Side-chain requirements of a minibinder against a TonB C-terminal domain-containing protein

The starting design was a 75-residue minibinder that set three helices against a largely helical patch of a TonB C-terminal domain-containing protein from an Acidobacteriota bacterium.

Target sequence: MSNPFFSKPLRFFALAACVVGLSLLSHADDAVRKVKVRVSPQYPELARKMNISGSVKLELLITANGQVKNVKTLGGHPLLIDAAQSAVKQWKYESGQEGIEIVEIRFSNGN

Starting sequence: SMSPGERAAQREKDFRALVVFIDENAKTLDDHREVLAEYREILAEDEREGETDLARVLRNAVGFLERRIRRMEAA

The predicted pose of the binder on its target:
């Protein structure tokens, strides 16, 4: 039985401030799987010339020894996807439990 | 710099990426006309600089759109 009145804005704002503080303290054993080797994507020449920018969101399957085993595209401009995939396939993570990582590869045409 | 064969392969890849973009984002006849107008504008600006890889790819994309629009108009 859910009661929407527990999510009223006033309580939300006050709880949000407290939750942010408590969340920082609650991350005592937050073991974020670290990237050991990070390869930056090359901005595709056609995308640069057409002023196409944005993000590519990828789902990575990372093996226990830190290899990127599989890359699934979740979204992004088709001209940017291949460059993003090529870069992340060369990434290496620290060893750990095999799992899924969601990453966002940003292409910014700052000239 | 890339070899001529590598540049041609990259142009084909780029053309196919534009076709995927069109298929995913242009649904109506008017959508296709909007994309065509945008590509023609980019192409016109770029052709002032000679025969570039961008111009070759865009020319192919414009042709693709023109043929598809003709088929849609005839339907």
């Amino acid at each position: 039985m859910s009661n929407p009145f527990f999510s009223k804005p006033l309580r939300f704002f006050a709880l949000a401030a407290c939750v942010v503080g408590l969340s920082l303290l609650s991350h005592a054993d937050d073991a974020v799987r670290k990237v050991k080797v990070r390869v930056s994507p090359q901005y595709p020449e056609l995308a640069r010339k057409m002023n196409i920018s944005g993000s590519v969101k990828l789902e990575l399957l990372i093996t226990a020894n830190g290899q990127v085993k599989n890359v699934k595209t979740l979204g992004g401009h088709p001209l940017l996807i291949d460059a993003a995939q090529s870069a992340v396939k060369q990434w290496k993570y620290e060893s750990g439990q095999e799992g899924i990582e969601i990453v966002e590869i940003r292409f910014s045409n700052g000239n | 710099s890339m070899s001529p064969g590598e540049r041609a392969a990259q142009r084909e890849k780029d053309f196919r990426a534009l076709v995927v973009f069109i298929d995913e984002n242009a649904k109506t006849l008017d959508d296709h006309r909007e994309v065509l107008a945008e590509y023609r504008e980019i192409l016109a600006e770029d052709e002032r600089e000679g025969e570039t890889d961008l111009a070759r790819v865009l020319r192919n994309a414009v042709g693709f759109l023109e043929r598809r629009i003709r088929r849609m108009e005839a339907a």

The first binder helix supplied most of the interface. Its Asp14 lay against target Leu46 and Leu79, Ala17 against Pro78 and Leu79, Leu18 against Met50 and Leu79, Val20 against Pro78, and Phe21 against His77 and Pro78, while its Lys13 formed a salt bridge with target Asp82. Binder Tyr39 in the second helix and Leu58 in the third met target Met50, and binder Leu54 covered target Leu46, Lys49 and Met50.

All structures were predicted, and changes in binding were computed from them rather than measured. Each trial modified the template, meaning the best design up to that point, and every substitution was in the binder.

Trial 1 made Val57Gly in the third helix, where valine had only grazed target Leu46. The substitution was computed to be favorable and entered the template. Glycine made no persistent contact, but the binder shifted: its Asp46 gained a salt bridge with target Lys49, Leu58 reached target Leu46, and Leu54 left target Leu46 and Met50. The benefit probably came from this repositioning.

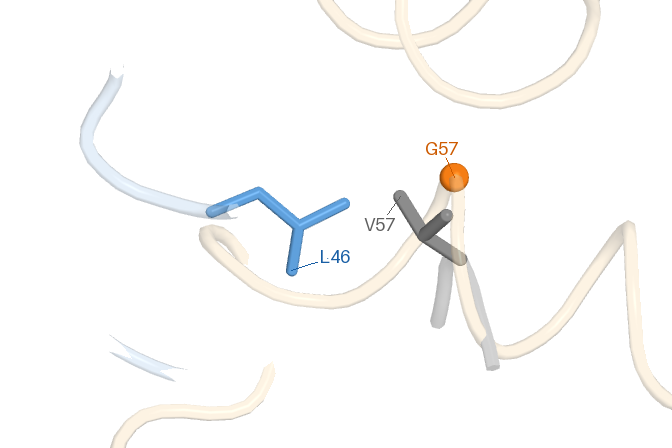
Val57Gly beside target Leu46, with the old side chain in gray, the new in orange and target residues in blue. Dashes in these pictures mark polar contacts in a single prediction; the text follows the consensus of the predictions, so the two can differ.

Trial 2 combined Leu18His + Glu51Pro + Leu58Met. Leu18 had touched target Met50 and Leu79, the loop residue Glu51 had paired with target Lys49, and Leu58 had met target Leu46 and Met50. The set was predicted to destabilize the complex severely. The binder sat differently, with His18 on target Pro78, Met58 on target Leu79 and Pro51 without a partner. A polar group in the hydrophobic contact and the lost salt bridge may both have contributed.

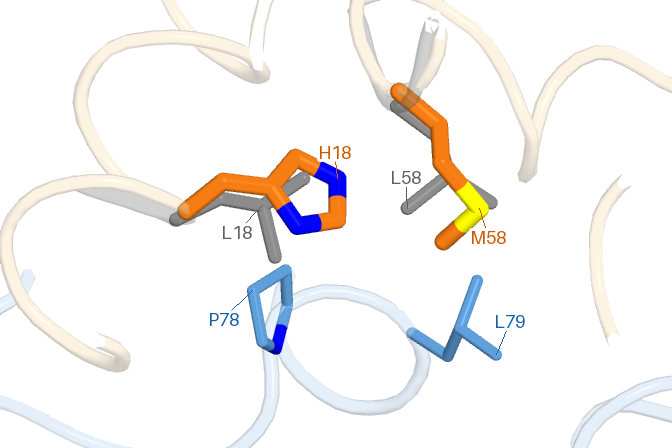
Leu18His and Leu58Met near target Pro78 and Leu79, with the old binder superposed on the new pose.

In trial 3, Ala17Lys + Phe21Met + Tyr39Ala changed the alanine on target Pro78 and Leu79, the ring on target His77 and Pro78, and the tyrosine on target Met50. This was computed to be highly unfavorable, and the binder could not be placed reliably. Crowding by lysine and loss of aromatic surface were plausible causes, but could not be separated.

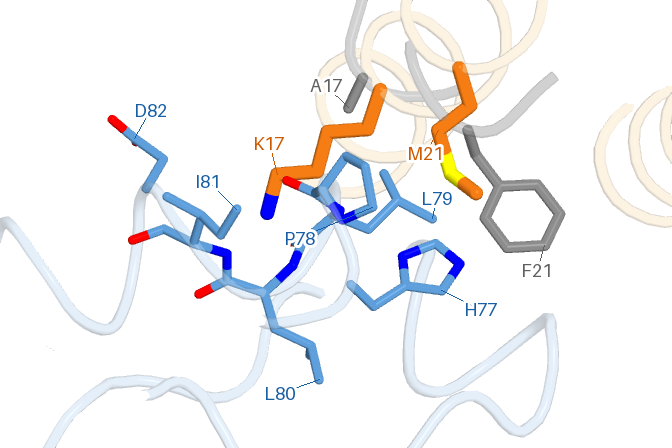
Ala17Lys and Phe21Met overlaid on the template pose, with target His77 through Asp82.

Trial 4 introduced Glu51Lys at the loop position that formed a salt bridge with target Lys49. A large destabilization was predicted, and no dependable binding mode emerged. The charge reversal presumably replaced an attraction with repulsion between two lysines.

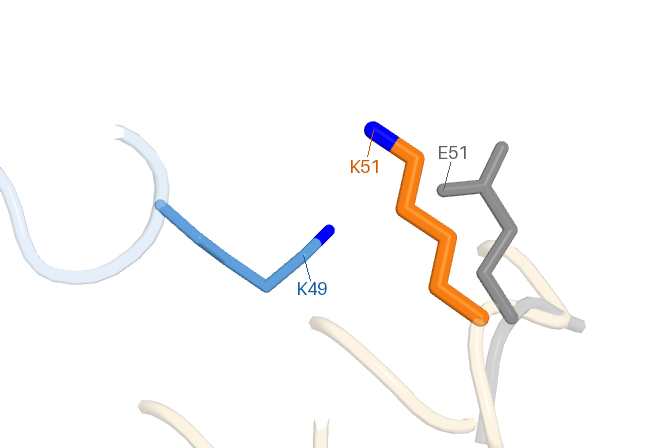
Glu51Lys overlaid on the template pose beside target Lys49.

Trial 5 tested Tyr39Met, replacing the second-helix ring that rested on target Met50. The change was computed to be strongly unfavorable and left the binder's placement uncertain. Methionine is hydrophobic, but its flexible chain may have been a poor substitute for a broad, rigid ring.

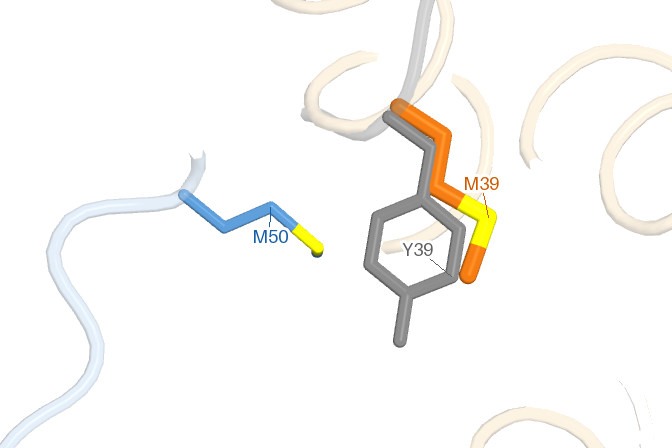
Tyr39Met overlaid on the template pose beside target Met50.

In trial 6, Ala17Met lengthened the side chain facing target Pro78 and Leu79. It was predicted to destabilize the complex greatly, with no well-defined arrangement of the partners. The first helix probably approached the target too closely here to admit a long side chain, which would also fit the lysine variant of trial 3.

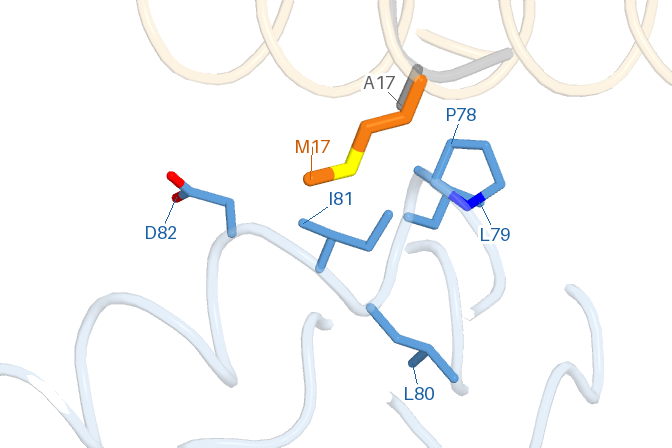
Ala17Met overlaid on the template pose, with target Pro78 through Asp82.

Trial 7 made Phe21Met + Ala26Val + Asp46Phe. Phe21 had covered target His77 and Pro78, Ala26 lay in a loop without lasting target contact, and Asp46 in the second helix had paired with target Lys49. Predicted stability was essentially unchanged, so the template was kept. In a shifted pose, Met21 retained both partners, Val26 remained unengaged, and Phe46 lay against target Leu46 and Lys49. Binder Leu54 replaced Leu58 on target Leu46, and Asp14 lost target Leu79. The neutral total could have concealed opposing effects.

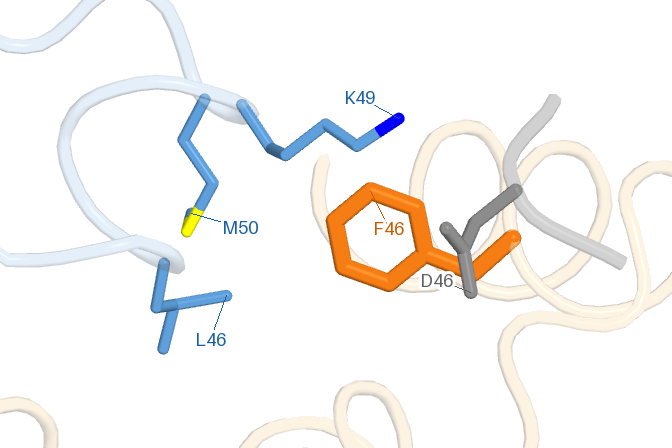
Asp46Phe with target Leu46, Lys49 and Met50.

Trial 8 applied Ile42Arg + Glu51Pro + Leu54Phe. Ile42 in the second helix had touched target Met50, Glu51 had paired with target Lys49, and Leu54 had met target Glu45 and Lys49. The combination was computed to be very unfavorable. Arg42 and Phe54 kept those partners, but the pose moved, Pro51 offered no salt bridge, and binder Asp46 lost its packing against target Lys49. The missing ion pair, or a charge placed beside a methionine, might account for the result.

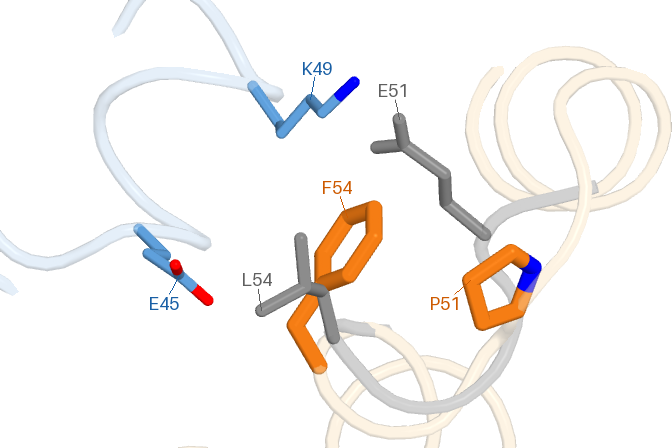
Leu54Phe and Glu51Pro near target Glu45 and Lys49, with the old binder superposed on the new pose.

Trial 9 examined Asp46Phe alone, removing the aspartate paired with target Lys49. It was predicted to stabilize the complex, and the variant became the template. The ring contacted target Leu46 and Lys49. Binder Leu54 regained target Leu46, Leu58 lost target Leu46 and Met50, and Glu51 came near the like-charged target Glu45. Covering leucine and the aliphatic stem of lysine apparently outweighed the salt bridge, perhaps because Glu51 still supplied a countercharge.

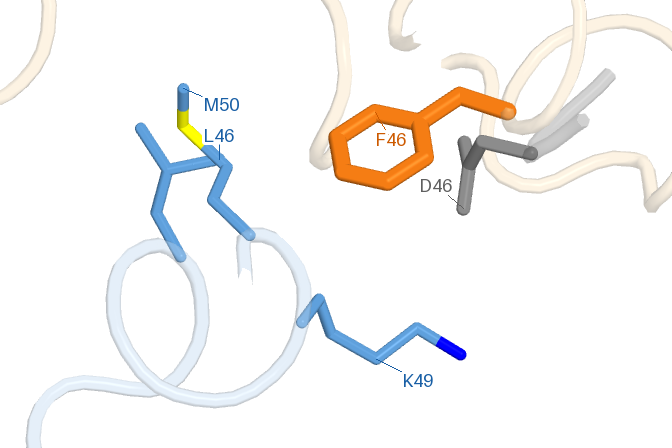
Asp46Phe as a single substitution, with target Leu46, Lys49 and Met50.

In trial 10, Ala17Ser added a hydroxyl to the residue lying against target Pro78 and Leu79. The computed effect was neutral, and alanine was retained. Serine kept both contacts and formed a hydrogen bond to the backbone of target Pro78. It seemed small enough to fit, although the bond may only have repaid the cost of taking the hydroxyl out of water.

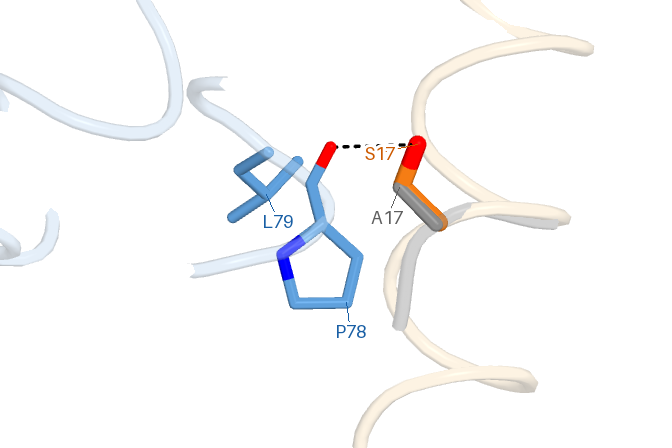
Ala17Ser with target Pro78 and Leu79.

Trial 11 made Phe21Gln, exchanging the ring on target His77 and Pro78 for an amide. This was computed to be unfavorable. Glutamine reached the same residues, and a shift brought binder Leu18 onto target Leu46. A flexible polar chain probably matched the histidine and proline rings less well than an aromatic face did.

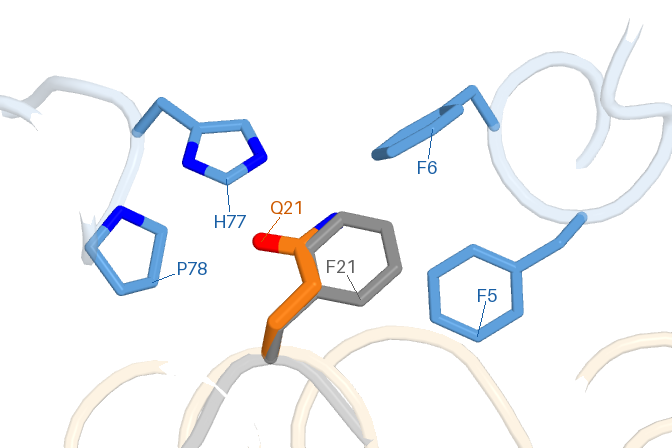
Phe21Gln with target Phe5, Phe6, His77 and Pro78, the old binder superposed on the new pose.

Trial 12 used Phe21Gln + Ile42Val + Leu54Pro. Phe21 had touched target His77 and Pro78, Ile42 target Met50, and Leu54 target Glu45, Leu46 and Lys49. The complex was predicted to be much less stable. Gln21 hydrogen-bonded to target His77, Val42 stayed on target Met50, and Pro54 kept only target Glu45. The binder also shifted and lost its Glu51 salt bridge. Proline may have distorted the third helix, adding to the cost of glutamine, although it was not tested alone.

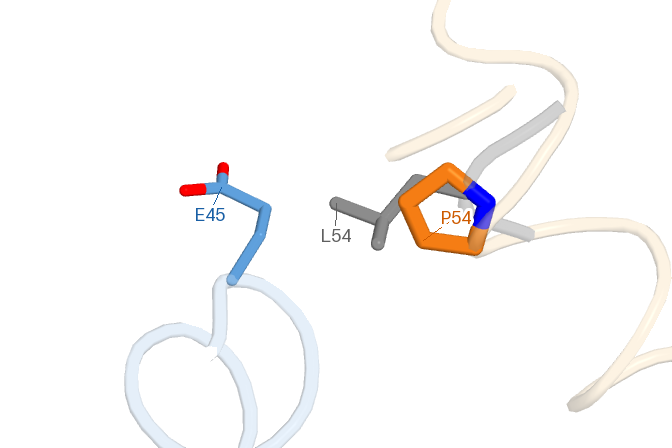
Leu54Pro beside target Glu45, with the old binder superposed on the new pose.

In trial 13, Phe21Trp enlarged the ring over target His77 and Pro78. It was computed to be neither favorable nor unfavorable and was not adopted. Tryptophan made the same contacts, suggesting that either aromatic residue could cover this surface.

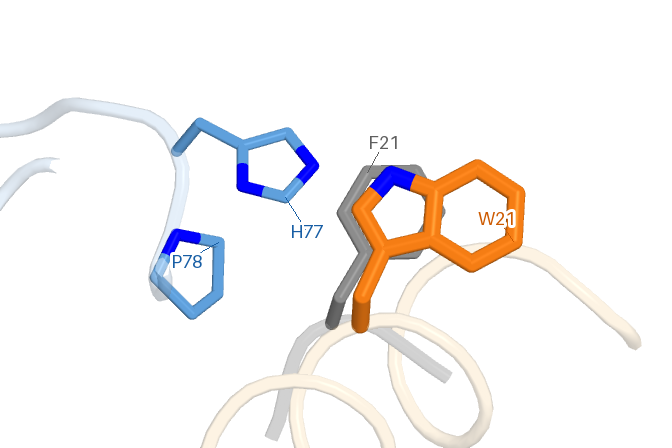
Phe21Trp with target His77 and Pro78.

Trial 14 introduced Val20Ala, trimming a first-helix side chain that touched target Pro78. Little change was predicted, and the template stood. Alanine still reached the proline, while binder Leu18 gained target Leu46, so the extra methyl groups of valine appeared dispensable.

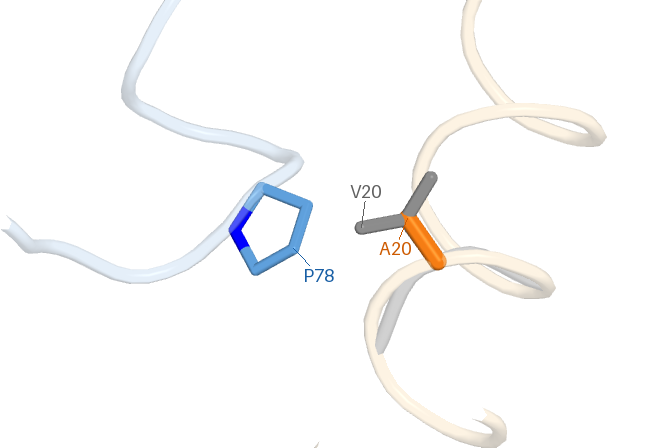
Val20Ala beside target Pro78, with the old binder superposed on the new pose.

Trial 15 tested Phe46Pro at the ring covering target Leu46 and Lys49. The substitution was predicted to destabilize the complex sharply, and no trustworthy docking geometry was obtained. Proline lacks a backbone amide hydrogen, so it probably disturbed the second helix as well as removing the aromatic contact.

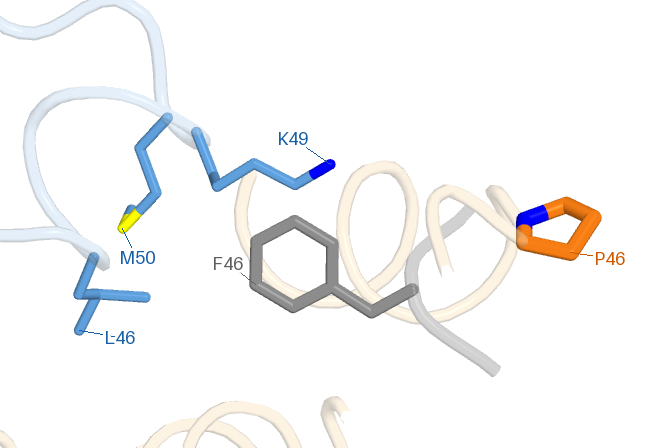
Phe46Pro overlaid on the template pose, with target Leu46, Lys49 and Met50.

Trial 16 combined Phe21Trp + Arg56Glu + Gly57Val. Phe21 had rested on target His77 and Pro78, whereas neither third-helix residue had a consistent target contact. The set was computed to be favorable and became the template. Trp21 kept the same partners, Glu56 had none, the restored Val57 just brushed target Leu46, and binder Leu18 gained contact with that leucine. These contacts did not readily explain the gain. Since tryptophan alone had been neutral, the third-helix changes probably contributed, on their own or together with it. The earlier advantage of Gly57 may have depended on Asp46, which had since been replaced.

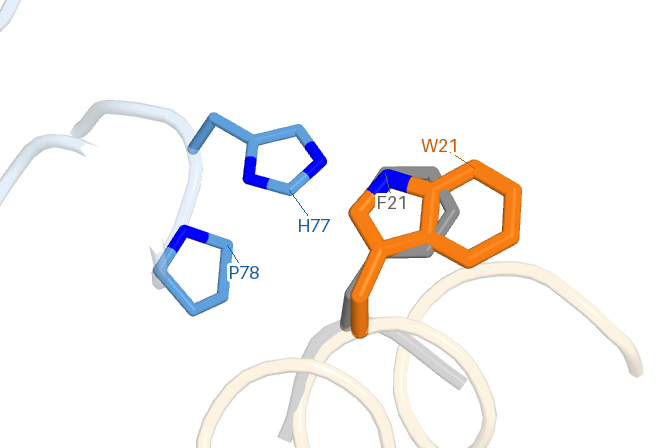
Phe21Trp in the triple variant, with target His77 and Pro78.

Trial 17 made Lys13Tyr + Trp21Thr + Glu51Gln. Lys13 had been in marginal contact with target Asp82, Trp21 had covered target His77 and Pro78, and Glu51 had paired with target Lys49 while lying near target Glu45. The outcome was computed to be strongly unfavorable, with no reliable placement of the binder. Loss of the aromatic face and the salt bridge probably exceeded any relief of repulsion, though the individual effects were unresolved.

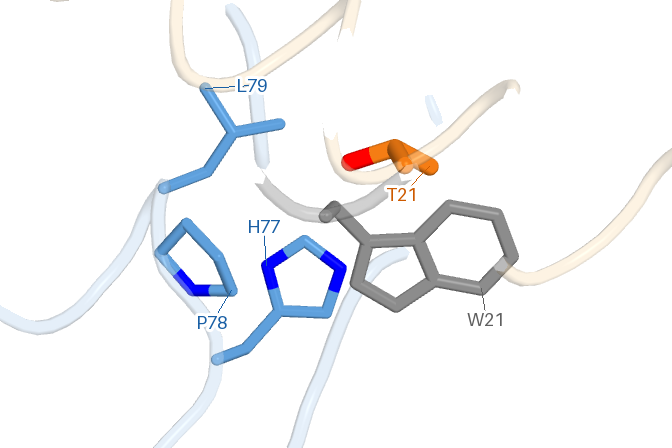
Trp21Thr with target His77, Pro78 and Leu79.

The best design was that of trial 16, which had a confidently modelled interface and was predicted to form a far more stable complex than the starting design. With position 57 back to valine, its net substitutions were Phe21Trp + Asp46Phe + Arg56Glu.

Final sequence: SMSPGERAAQREKDFRALVVWIDENAKTLDDHREVLAEYREILAEFEREGETDLAEVLRNAVGFLERRIRRMEAA

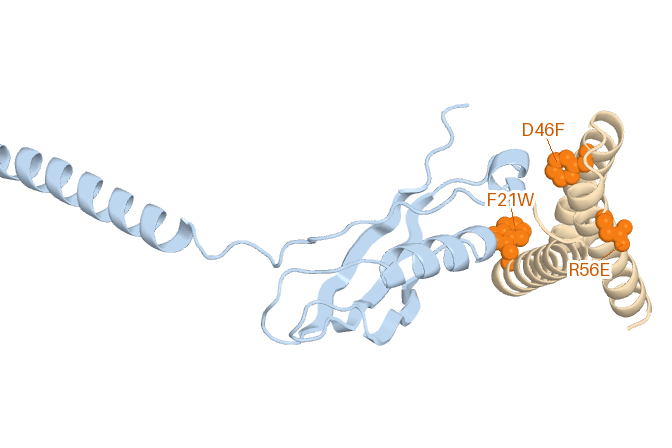
The final complex, with the target in pale blue, the binder in pale orange and side chains differing from the start as orange spheres.

Overall, the predictions favored a mostly hydrophobic binder face over target Leu46, Met50, Pro78 and Leu79. On the first helix, they preferred a small residue at position 17, either alanine or serine, and an aromatic ring at 21 over target His77 and Pro78. Binder Asp14 and Leu18 lay against the two target leucines, and position 20 accepted valine or alanine. On the second helix, tyrosine was preferred to methionine at 39, sharing target Met50 with Ile42, and phenylalanine was preferred to aspartate at 46. Binder Leu54 completed the nonpolar cover, and an acidic residue at 51 was favored opposite target Lys49.

The predictions argued against a long side chain at binder position 17, a polar one at 21, a positive charge at 51 and proline at 46. Histidine at 18, arginine at 42 and proline at 51 or 54 also appeared best avoided, although that evidence came only from combined substitutions.